# Side-chain replacements in a minibinder against DELTA-miturgitoxin-Cp3a

The target is DELTA-miturgitoxin-Cp3a from Cheiracanthium punctorium.

Target sequence: TCVPRDGDCTENRKACCRSKIFQDRCQCRKVSQDKVACSCKQPYWLMKIEEILGDIPEKPKPVEGKCVKKHHDCSQRKNDCCPGSMENYTCKCYNTLEEGAKESEICGCVSKADHQILAQGFRYVKRLHDL

Starting binder: GRLKRGWMKLVRQLRRDMAKLKKGVRSPSLKDIDNKLDEALDILEGQMEKMSAKQIKMTFFMIVMKFLAKVRYHR

Predicted structure:
């Protein structure tokens, strides 16, 4: 079995789970004079983006019985977006690979207006890579 | 070159679409949110030549979702 994010990879520097998106790398730091502890981490630039933007104000609920809040990832609960008071929020999915790819999508609870922005952006990113 | 020009078109279009979400109120916090969006997109742009289309799309999704949440939260 592979080592998940933040898991100990000291004994096997290549054991980090192969991410579909970004391969975690086994990164090591000195713990004491003769001891090194290594763990699987994301690329630094990605962590910096997350720091800059912060968390989405209403964190997703992993516990069953509550809906997925607006703007949170609904890939695992596609029918469970919380209803909005003013706008309908539904789970919309976007293909992250070229046509024909199978399990390659990411989904978010979004309004119709949010969806238009995301769909347009995904089309532009596809065009960038088709050049 | 070609990637950078295409990226600038994407960012410009993204800002136009998002202007609709900011109608009605001008706020200092909205300016800060725009600056953070620009900074995050600049970081993504700097990495794009090393990234696959999937990686770019996933990072773009994350950035935009976080941004939309902030804009909608402050409306």
């Amino acid at each position: 079995t592979c080592v998940p994010r933040d898991g100990d990879c000291t004994e096997n520097r290549k054991a980090c789970c192969r991410s579909k998106i970004f391969q975690d790398r086994c990164q090591c730091r000195k713990v004491s004079q003769d001891k090194v502890a290594c763990s699987c981490k994301q690329p630094y630039w990605l962590m910096k983006i997350e720091e800059i933007l912060g968390d989405i104000p209403e964190k997703p609920k992993p516990v069953e019985g509550k809906c997925v809040k607006k703007h949170h990832d609904c890939s695992q609960r596609k029918n469970d977006c919380c209803p909005g008071s003013m706008e309908n929020y539904t789970c919309k999915c976007y293909n992250t690979l070229e046509e024909g790819a199978k399990e390659s999508e990411i989904c978010g609870c979004v309004s119709k207006a949010d969806h238009q922005i995301l769909a347009q952006g995904f089309r532009y990113v596809k065009r960038l890579h088709d050049l | 070159g070609r990637l950078k020009r295409g990226w600038m078109k994407l960012v410009r279009q993204l800002r136009r679409d998002m202007a609709k979400l900011k109608k009605g109120v001008r706020s200092p916090s909205l300016k800060d949110i725009d600056n953070k969006l620009d900074e995050a997109l600049d970081i993504l742009e700097g990495q794009m030549e090393k990234m696959s289309a999937k990686q770019i799309k996933m990072t773009f999704f994350m950035i935009v979702m976080k941004f939309l949440a902030k804009v909608r939260y402050h409306r």

Every structure and binding outcome here is a computational prediction, with no laboratory measurement behind it.

## 1. Binder positions 58 and 62

Changing methionine 58 to glutamate and methionine 62 to serine gives a large predicted loss. In the starting binder's third helix, Met58 lies against target Ile21, Thr96 and Ile106, and Met62 against target Leu46, Ile49 and Glu50. The variant cannot be placed reliably. Polar side chains probably suit these greasy patches poorly, though neither replacement is isolated.

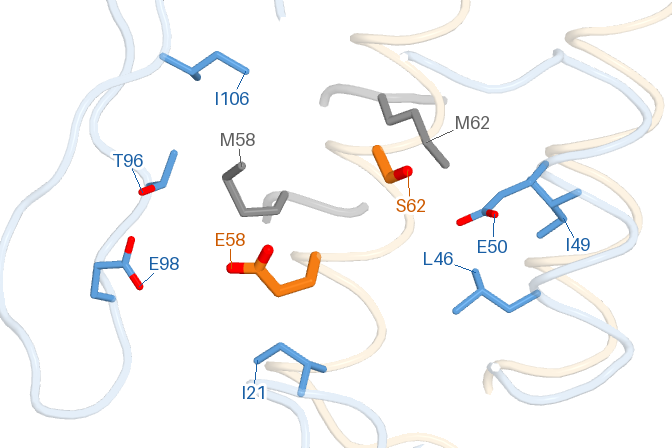
Methionine 58 to glutamate and methionine 62 to serine (old gray, new orange), with target residues including Ile21 and Ile49 in blue. The close-ups each come from a single predicted structure, whose polar contacts are dashed; the text follows the consensus of the predictions, so the two can differ.

## 2. Binder positions 61 and 69

For phenylalanine 61 to leucine with alanine 69 to glutamate, the predicted effect is strongly negative. Binder Phe61 starts among target Tyr94, Ile106, Cys107, Leu118 and Phe122, and binder Ala69 beside target Ile56 and His71. No dependable arrangement emerges, so either the lost ring or the added charge could be responsible.

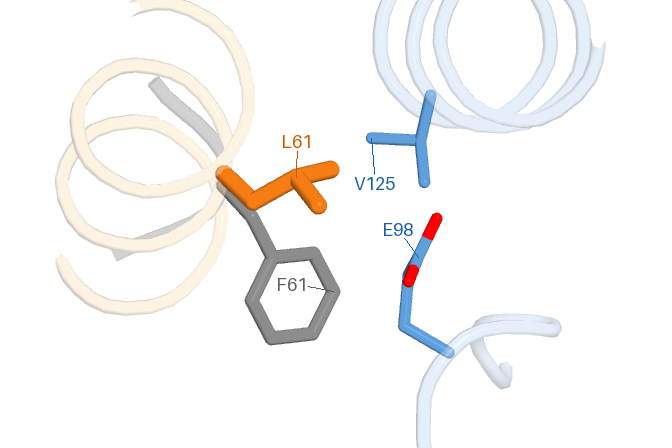
Phenylalanine 61 to leucine near target Glu98 and Val125, with the old binder overlaid on the new pose.

## 3. Binder position 61

Phenylalanine 61 to leucine alone also brings a large predicted loss, again with uncertain placement. Leucine may be too small for the hydrophobic site that the ring fills in the starting arrangement. The start remains the best design so far.

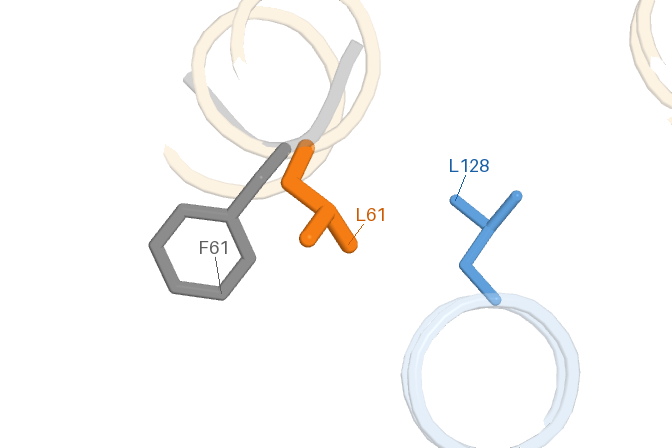
Phenylalanine 61 to leucine near target Leu128, with the old binder superimposed.

## 4. Binder positions 14 and 61

Leucine 14 to phenylalanine with phenylalanine 61 to leucine yields a predicted gain, and both carry forward. In the binder's first helix, Leu14 only grazes target Ile117, whereas Phe14 rests against target Tyr124 and makes a backbone hydrogen bond to it. The binder shifts: its Leu61 now meets target Val125 and Leu128, and its Asp17 hydrogen-bonds to target Gln120 and Tyr124. Since Leu61 alone is harmful, Phe14 appears to support a different arrangement in which the leucine fits.

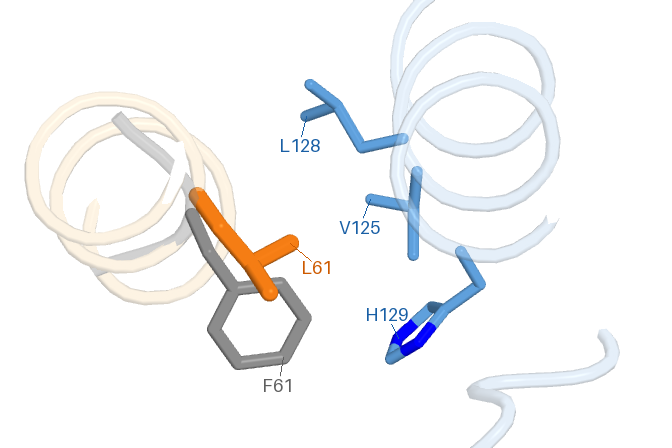
Phenylalanine 61 to leucine near target Val125, Leu128 and His129, with the old binder superimposed.

## 5. Binder positions 65 and 75

A slight predicted gain follows methionine 65 to lysine and arginine 75 to asparagine, making this the best design so far. Binder position 65 trades contact with target Val125 for a hydrogen bond to target His129. At the binder's tail, Asn75 gives up a backbone hydrogen bond to target Lys70 but also removes a positive charge beside it. Either the new bond or reduced repulsion could help.

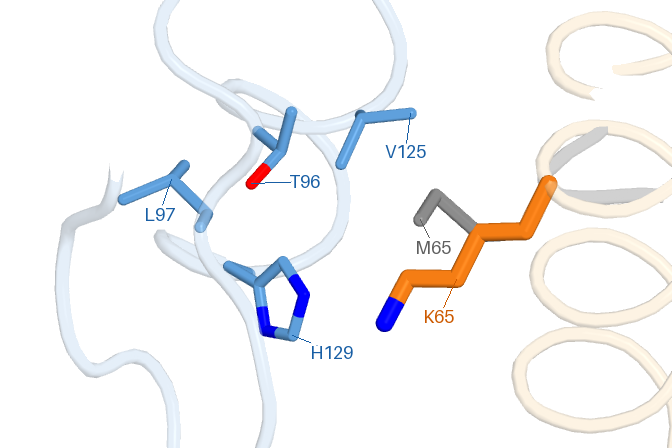
Methionine 65 to lysine beside target Val125 and His129.

## 6. Binder positions 13 and 36

Glutamine 13 to glutamate with lysine 36 to arginine leaves the prediction about level, so neither is kept. Where binder Gln13 only skims the target, Glu13 forms a salt bridge with target Arg127 and hydrogen-bonds to target Tyr124. Binder Arg36 stays against target Ile52 and adds a bond to its backbone. The cost of stripping water from these groups may offset their new bonds.

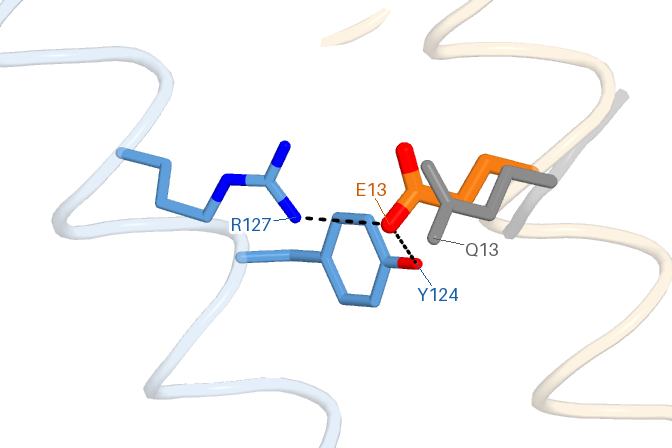
Glutamine 13 to glutamate beside target Tyr124 and Arg127.

## 7. Binder positions 57 and 74

The predicted effect of lysine 57 to tyrosine and histidine 74 to isoleucine is negative. Binder Tyr57 touches target Leu128 but loses lysine's hydrogen bonds to the backbone of target Leu128 and Leu131. Binder Ile74 stays against target His71 but cannot hydrogen-bond to target Asp114 as histidine does. Losing these polar links together plausibly explains the decline.

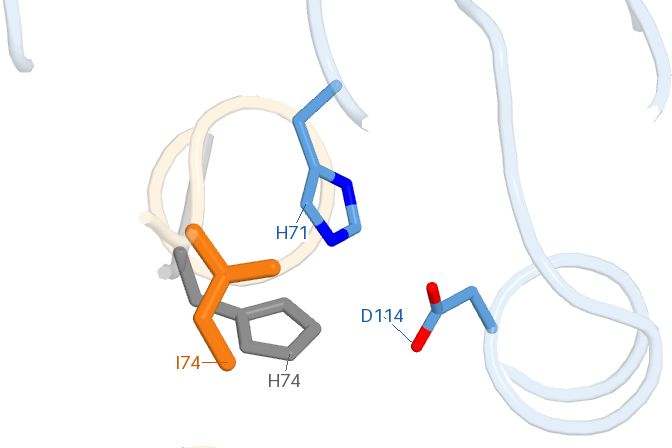
Histidine 74 to isoleucine beside target His71 and Asp114.

## 8. Binder positions 73 and 75

Tyrosine 73 to phenylalanine with asparagine 75 to glutamine is predicted to be neutral and is not retained. The binder's ring still lies against target Pro57 and Pro60, though no longer Lys59, while binder Gln75 reaches target Lys70 with a hydrogen bond. The tyrosine hydroxyl seems dispensable in this pairing.

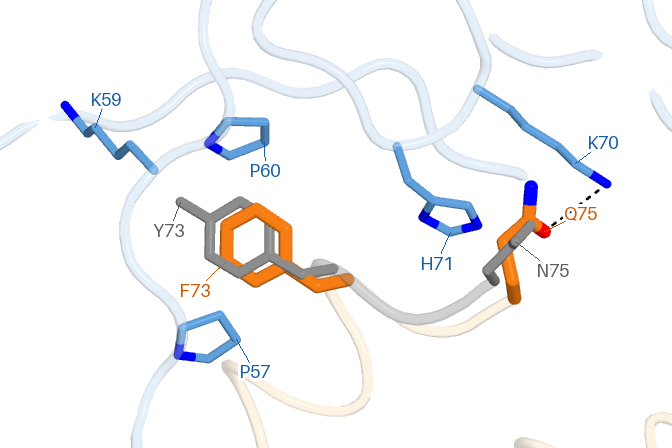
Tyrosine 73 to phenylalanine and asparagine 75 to glutamine near target Pro57, Pro60 and Lys70.

## 9. Binder position 70

Changing lysine 70 to leucine makes little predicted difference. The binder's lysine leans on target Leu53 and hydrogen-bonds to its backbone, while leucine touches target Pro57 instead. That nonpolar contact may compensate for the lost bond. Lysine stays.

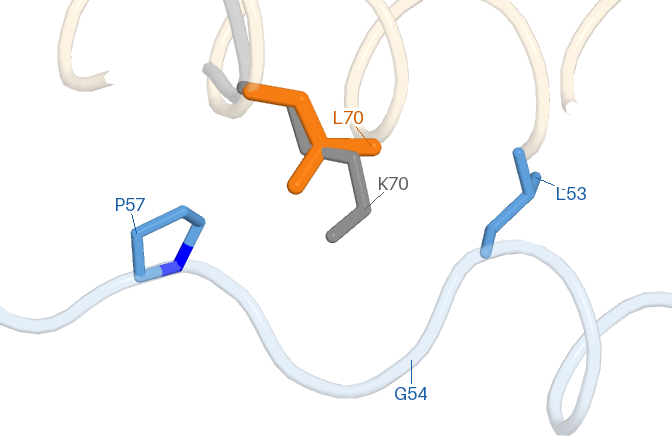
Lysine 70 to leucine beside target Leu53, Gly54 and Pro57.

## 10. Binder positions 47 and 75

With glutamine 47 to glutamate and asparagine 75 to glutamine, the prediction is essentially unchanged, and neither carries forward. In the binder's second helix, Glu47 meets target Trp45 just as the similarly shaped glutamine does. Binder position 75 remains in faint contact with target Lys70.

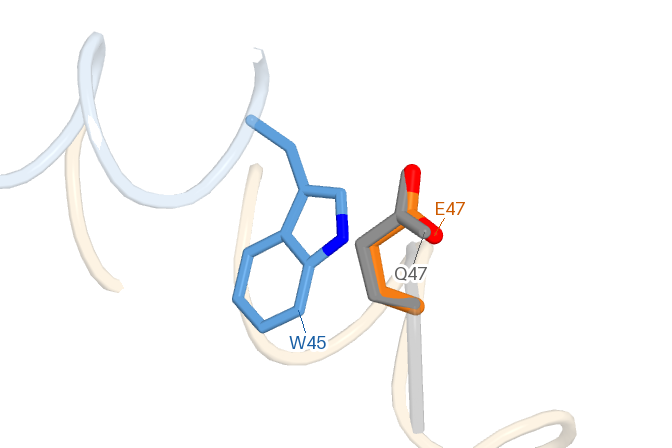
Glutamine 47 to glutamate beside target Trp45.

## 11. Binder positions 60 and 68

Phenylalanine 60 to valine and leucine 68 to phenylalanine produce a large predicted loss. Binder Val60 still reaches target Leu128, and binder Phe68 adds target Val125 to leucine's neighbors, target Leu118, Gly121 and Phe122. These contacts do not explain the loss, although valine may cover too little surface or the new ring may crowd the target helix.

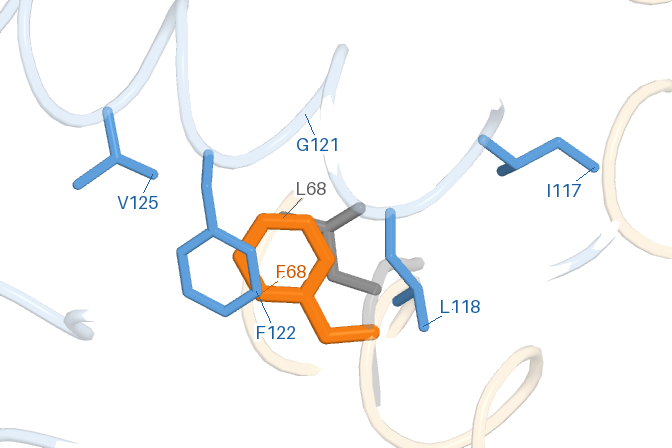
Leucine 68 to phenylalanine beside target Leu118, Gly121, Phe122 and Val125.

## 12. Binder positions 47 and 73

Combining glutamine 47 to glutamate with tyrosine 73 to phenylalanine has a strongly negative predicted effect. Binder Glu47 stays on target Trp45, but binder Phe73 leaves the target's Pro57 and Pro60 for a site including its His71, Tyr94 and Cys107. Each replacement is tolerated in an earlier pairing, so the loss may reflect an altered pose, whose cause is unclear.

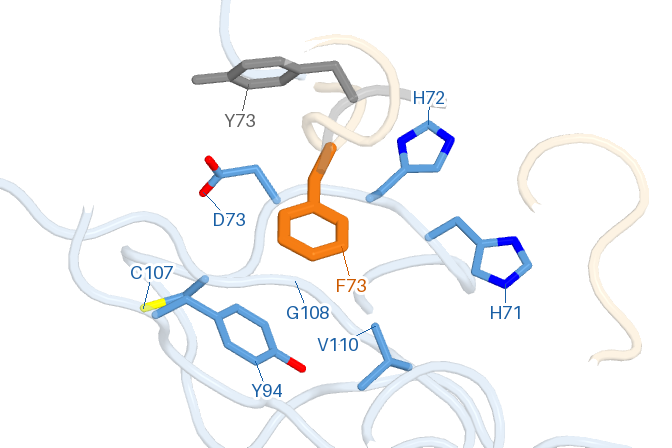
Tyrosine 73 to phenylalanine near target His71, Tyr94 and Cys107, with the old binder superimposed.

## 13. Binder positions 70 and 73

Lysine 70 to leucine with tyrosine 73 to arginine brings neither predicted gain nor loss and is set aside. Binder Leu70 loses the hydrogen bond to target Leu53 and scarcely reaches it. Binder Arg73 keeps only target Pro57 of tyrosine's partners, suggesting that a long side chain can stand in for the ring.

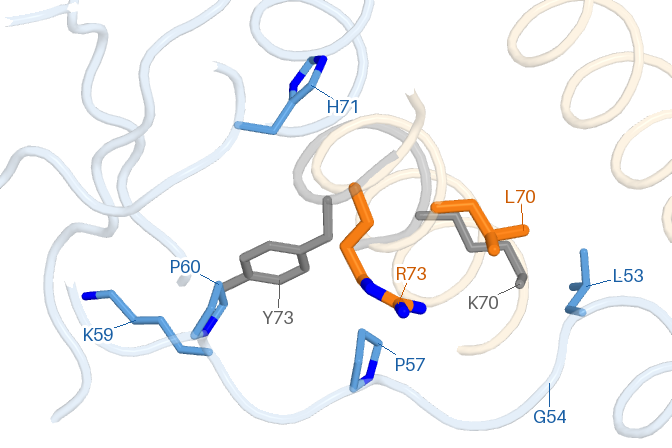
Lysine 70 to leucine and tyrosine 73 to arginine near target Leu53 and Pro57.

## 14. Binder positions 55 and 60

Glutamine 55 to tryptophan with phenylalanine 60 to glutamine causes a large predicted loss. In the best design so far, binder Gln55 hydrogen-bonds to the backbone of target Ile21 and touches target Phe22, while binder Phe60 covers target Leu128. The variant's placement is unreliable, but added bulk at 55 or polarity at 60 could be the cause.

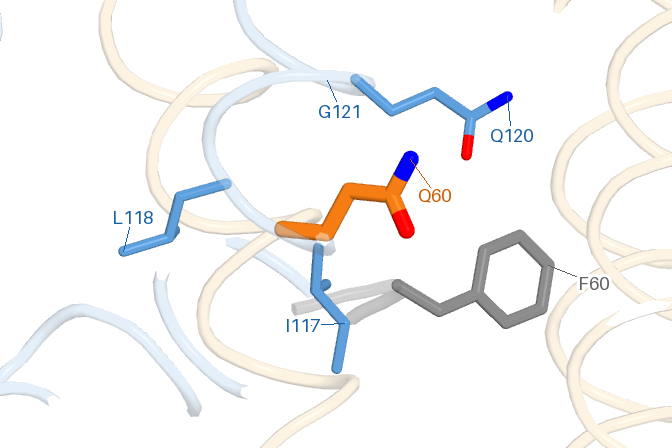
Phenylalanine 60 to glutamine near target Ile117, Leu118 and Gln120, with the old binder superimposed.

## 15. Binder positions 39 and 74

After glutamate 39 to valine and histidine 74 to asparagine, the prediction holds steady, and neither is adopted. Binder Val39 keeps the contact with target Ile52. Binder Asn74 keeps the backbone hydrogen bond to target His71 but loses the bond to target Asp114, which therefore looks nonessential.

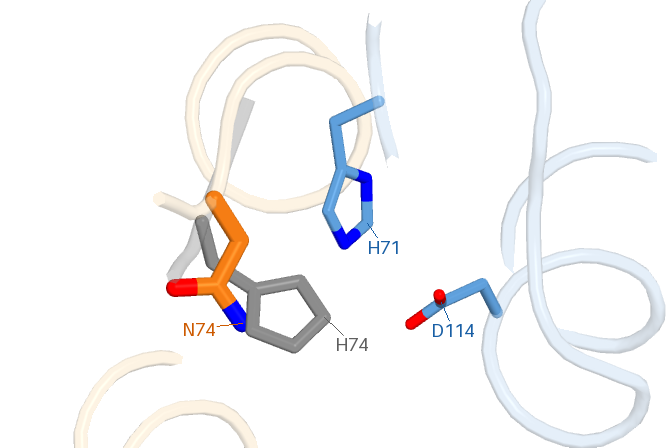
Histidine 74 to asparagine beside target His71 and Asp114.

## 16. Binder position 68

The predicted effect of leucine 68 to isoleucine is negligible, so leucine remains. Both sit against target Leu118, Gly121 and Phe122, suggesting that this hydrophobic surface accepts different branching at the same size.

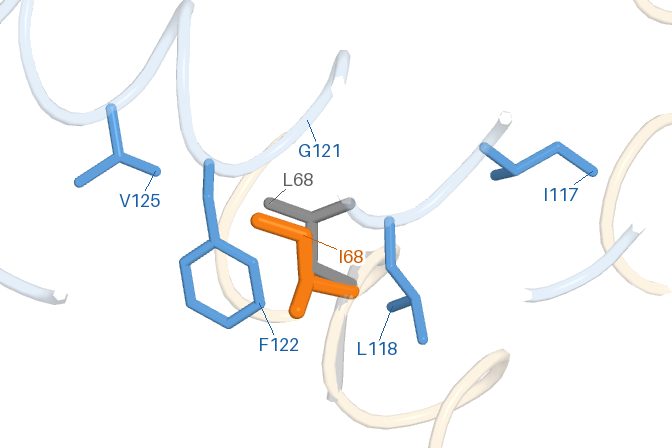
Leucine 68 to isoleucine beside target Leu118, Gly121 and Phe122.

## 17. Binder position 55

Glutamine 55 to glutamate hardly moves the prediction and is not kept. Binder Glu55 still touches target Phe22 but exchanges the hydrogen bond to target Ile21 for a salt bridge with target Arg25, apparently an even trade.

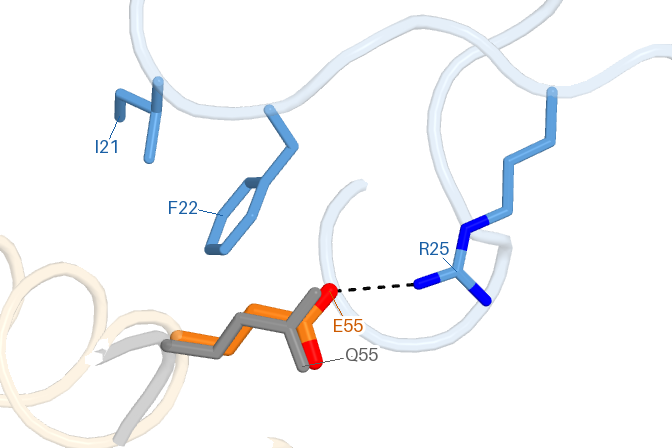
Glutamine 55 to glutamate beside target Ile21, Phe22 and Arg25.

## 18. Binder positions 55 and 73

For glutamine 55 to tryptophan and tyrosine 73 to aspartate, the predicted loss is large, and no trustworthy pose results. Tryptophan may not fit glutamine's place beside target Ile21 and Phe22, and a short, charged aspartate probably covers target Pro57 poorly. Both variants with binder Trp55 fare badly, but neither isolates it.

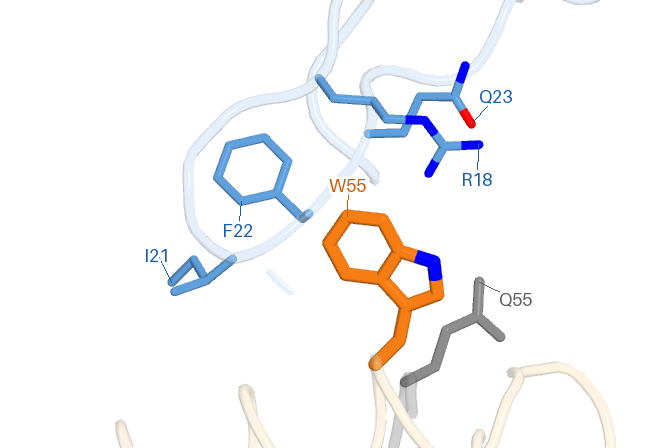
Glutamine 55 to tryptophan near target Ile21 and Phe22, with the old binder superimposed.

## 19. Binder position 7

Tryptophan 7 to leucine has a slightly positive predicted effect and is kept. In the binder's first helix, Trp7 touches target Leu128 and Leu131. Binder Leu7 keeps only the latter contact, while binder Leu10 now reaches target Leu128, perhaps because the smaller side chain lets the helices settle together.

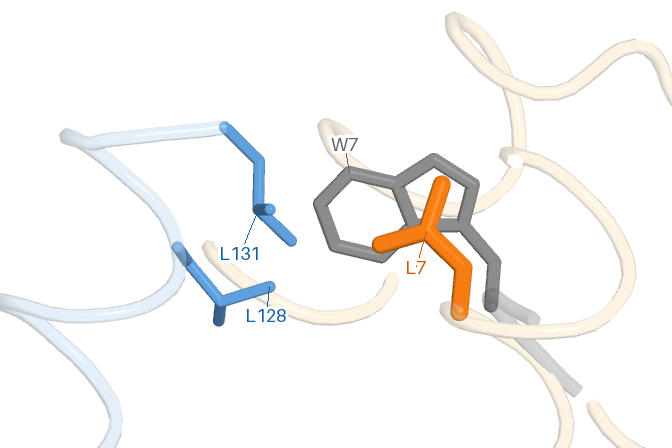
Tryptophan 7 to leucine beside target Leu128 and Leu131.

## The resulting design and what the target favors

Variant 19 is the best overall, with a large predicted gain over the start. It carries Leu7, Phe14, Leu61, Lys65 and Asn75.

Final sequence: GRLKRGLMKLVRQFRRDMAKLKKGVRSPSLKDIDNKLDEALDILEGQMEKMSAKQIKMTFLMIVKKFLAKVRYHN

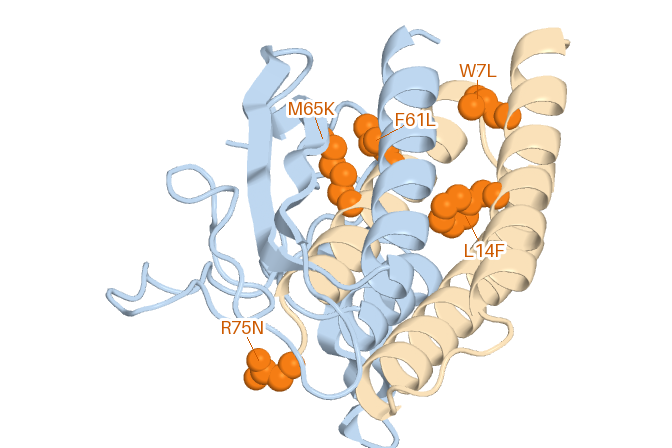
The final complex, with the target pale blue, the binder pale orange and the replaced side chains as orange spheres.

The predictions favor a hydrophobic binder face along the target helix from Ile117 to Leu128. Binder Phe14 supplies a ring against target Tyr124, with hydrogen bonds from binder Asp17, while binder Leu10, Phe60, Leu61 and leucine or isoleucine at 68 cover the nonpolar surface. Leu61 is favored only alongside Phe14, and leucine slightly outranks tryptophan at 7. Binder Ile43, Met62 and Ile63 cover another hydrophobic patch around target Ile49.

At the edges, the predictions favor polar binder residues: glutamine or glutamate at 55, Lys57 with histidine or asparagine at 74, and Lys65 with Asn75. Binder position 73 does best with a ring or long side chain that stays beside target Pro57. Extra salt bridges bring no clear benefit.

On evidence from paired replacements only, the predictions disfavor binders with polar residues at 58 and 62, Tyr57 with Ile74, Val60 with Phe68, Glu47 with Phe73, or Trp55 with either Gln60 or Asp73.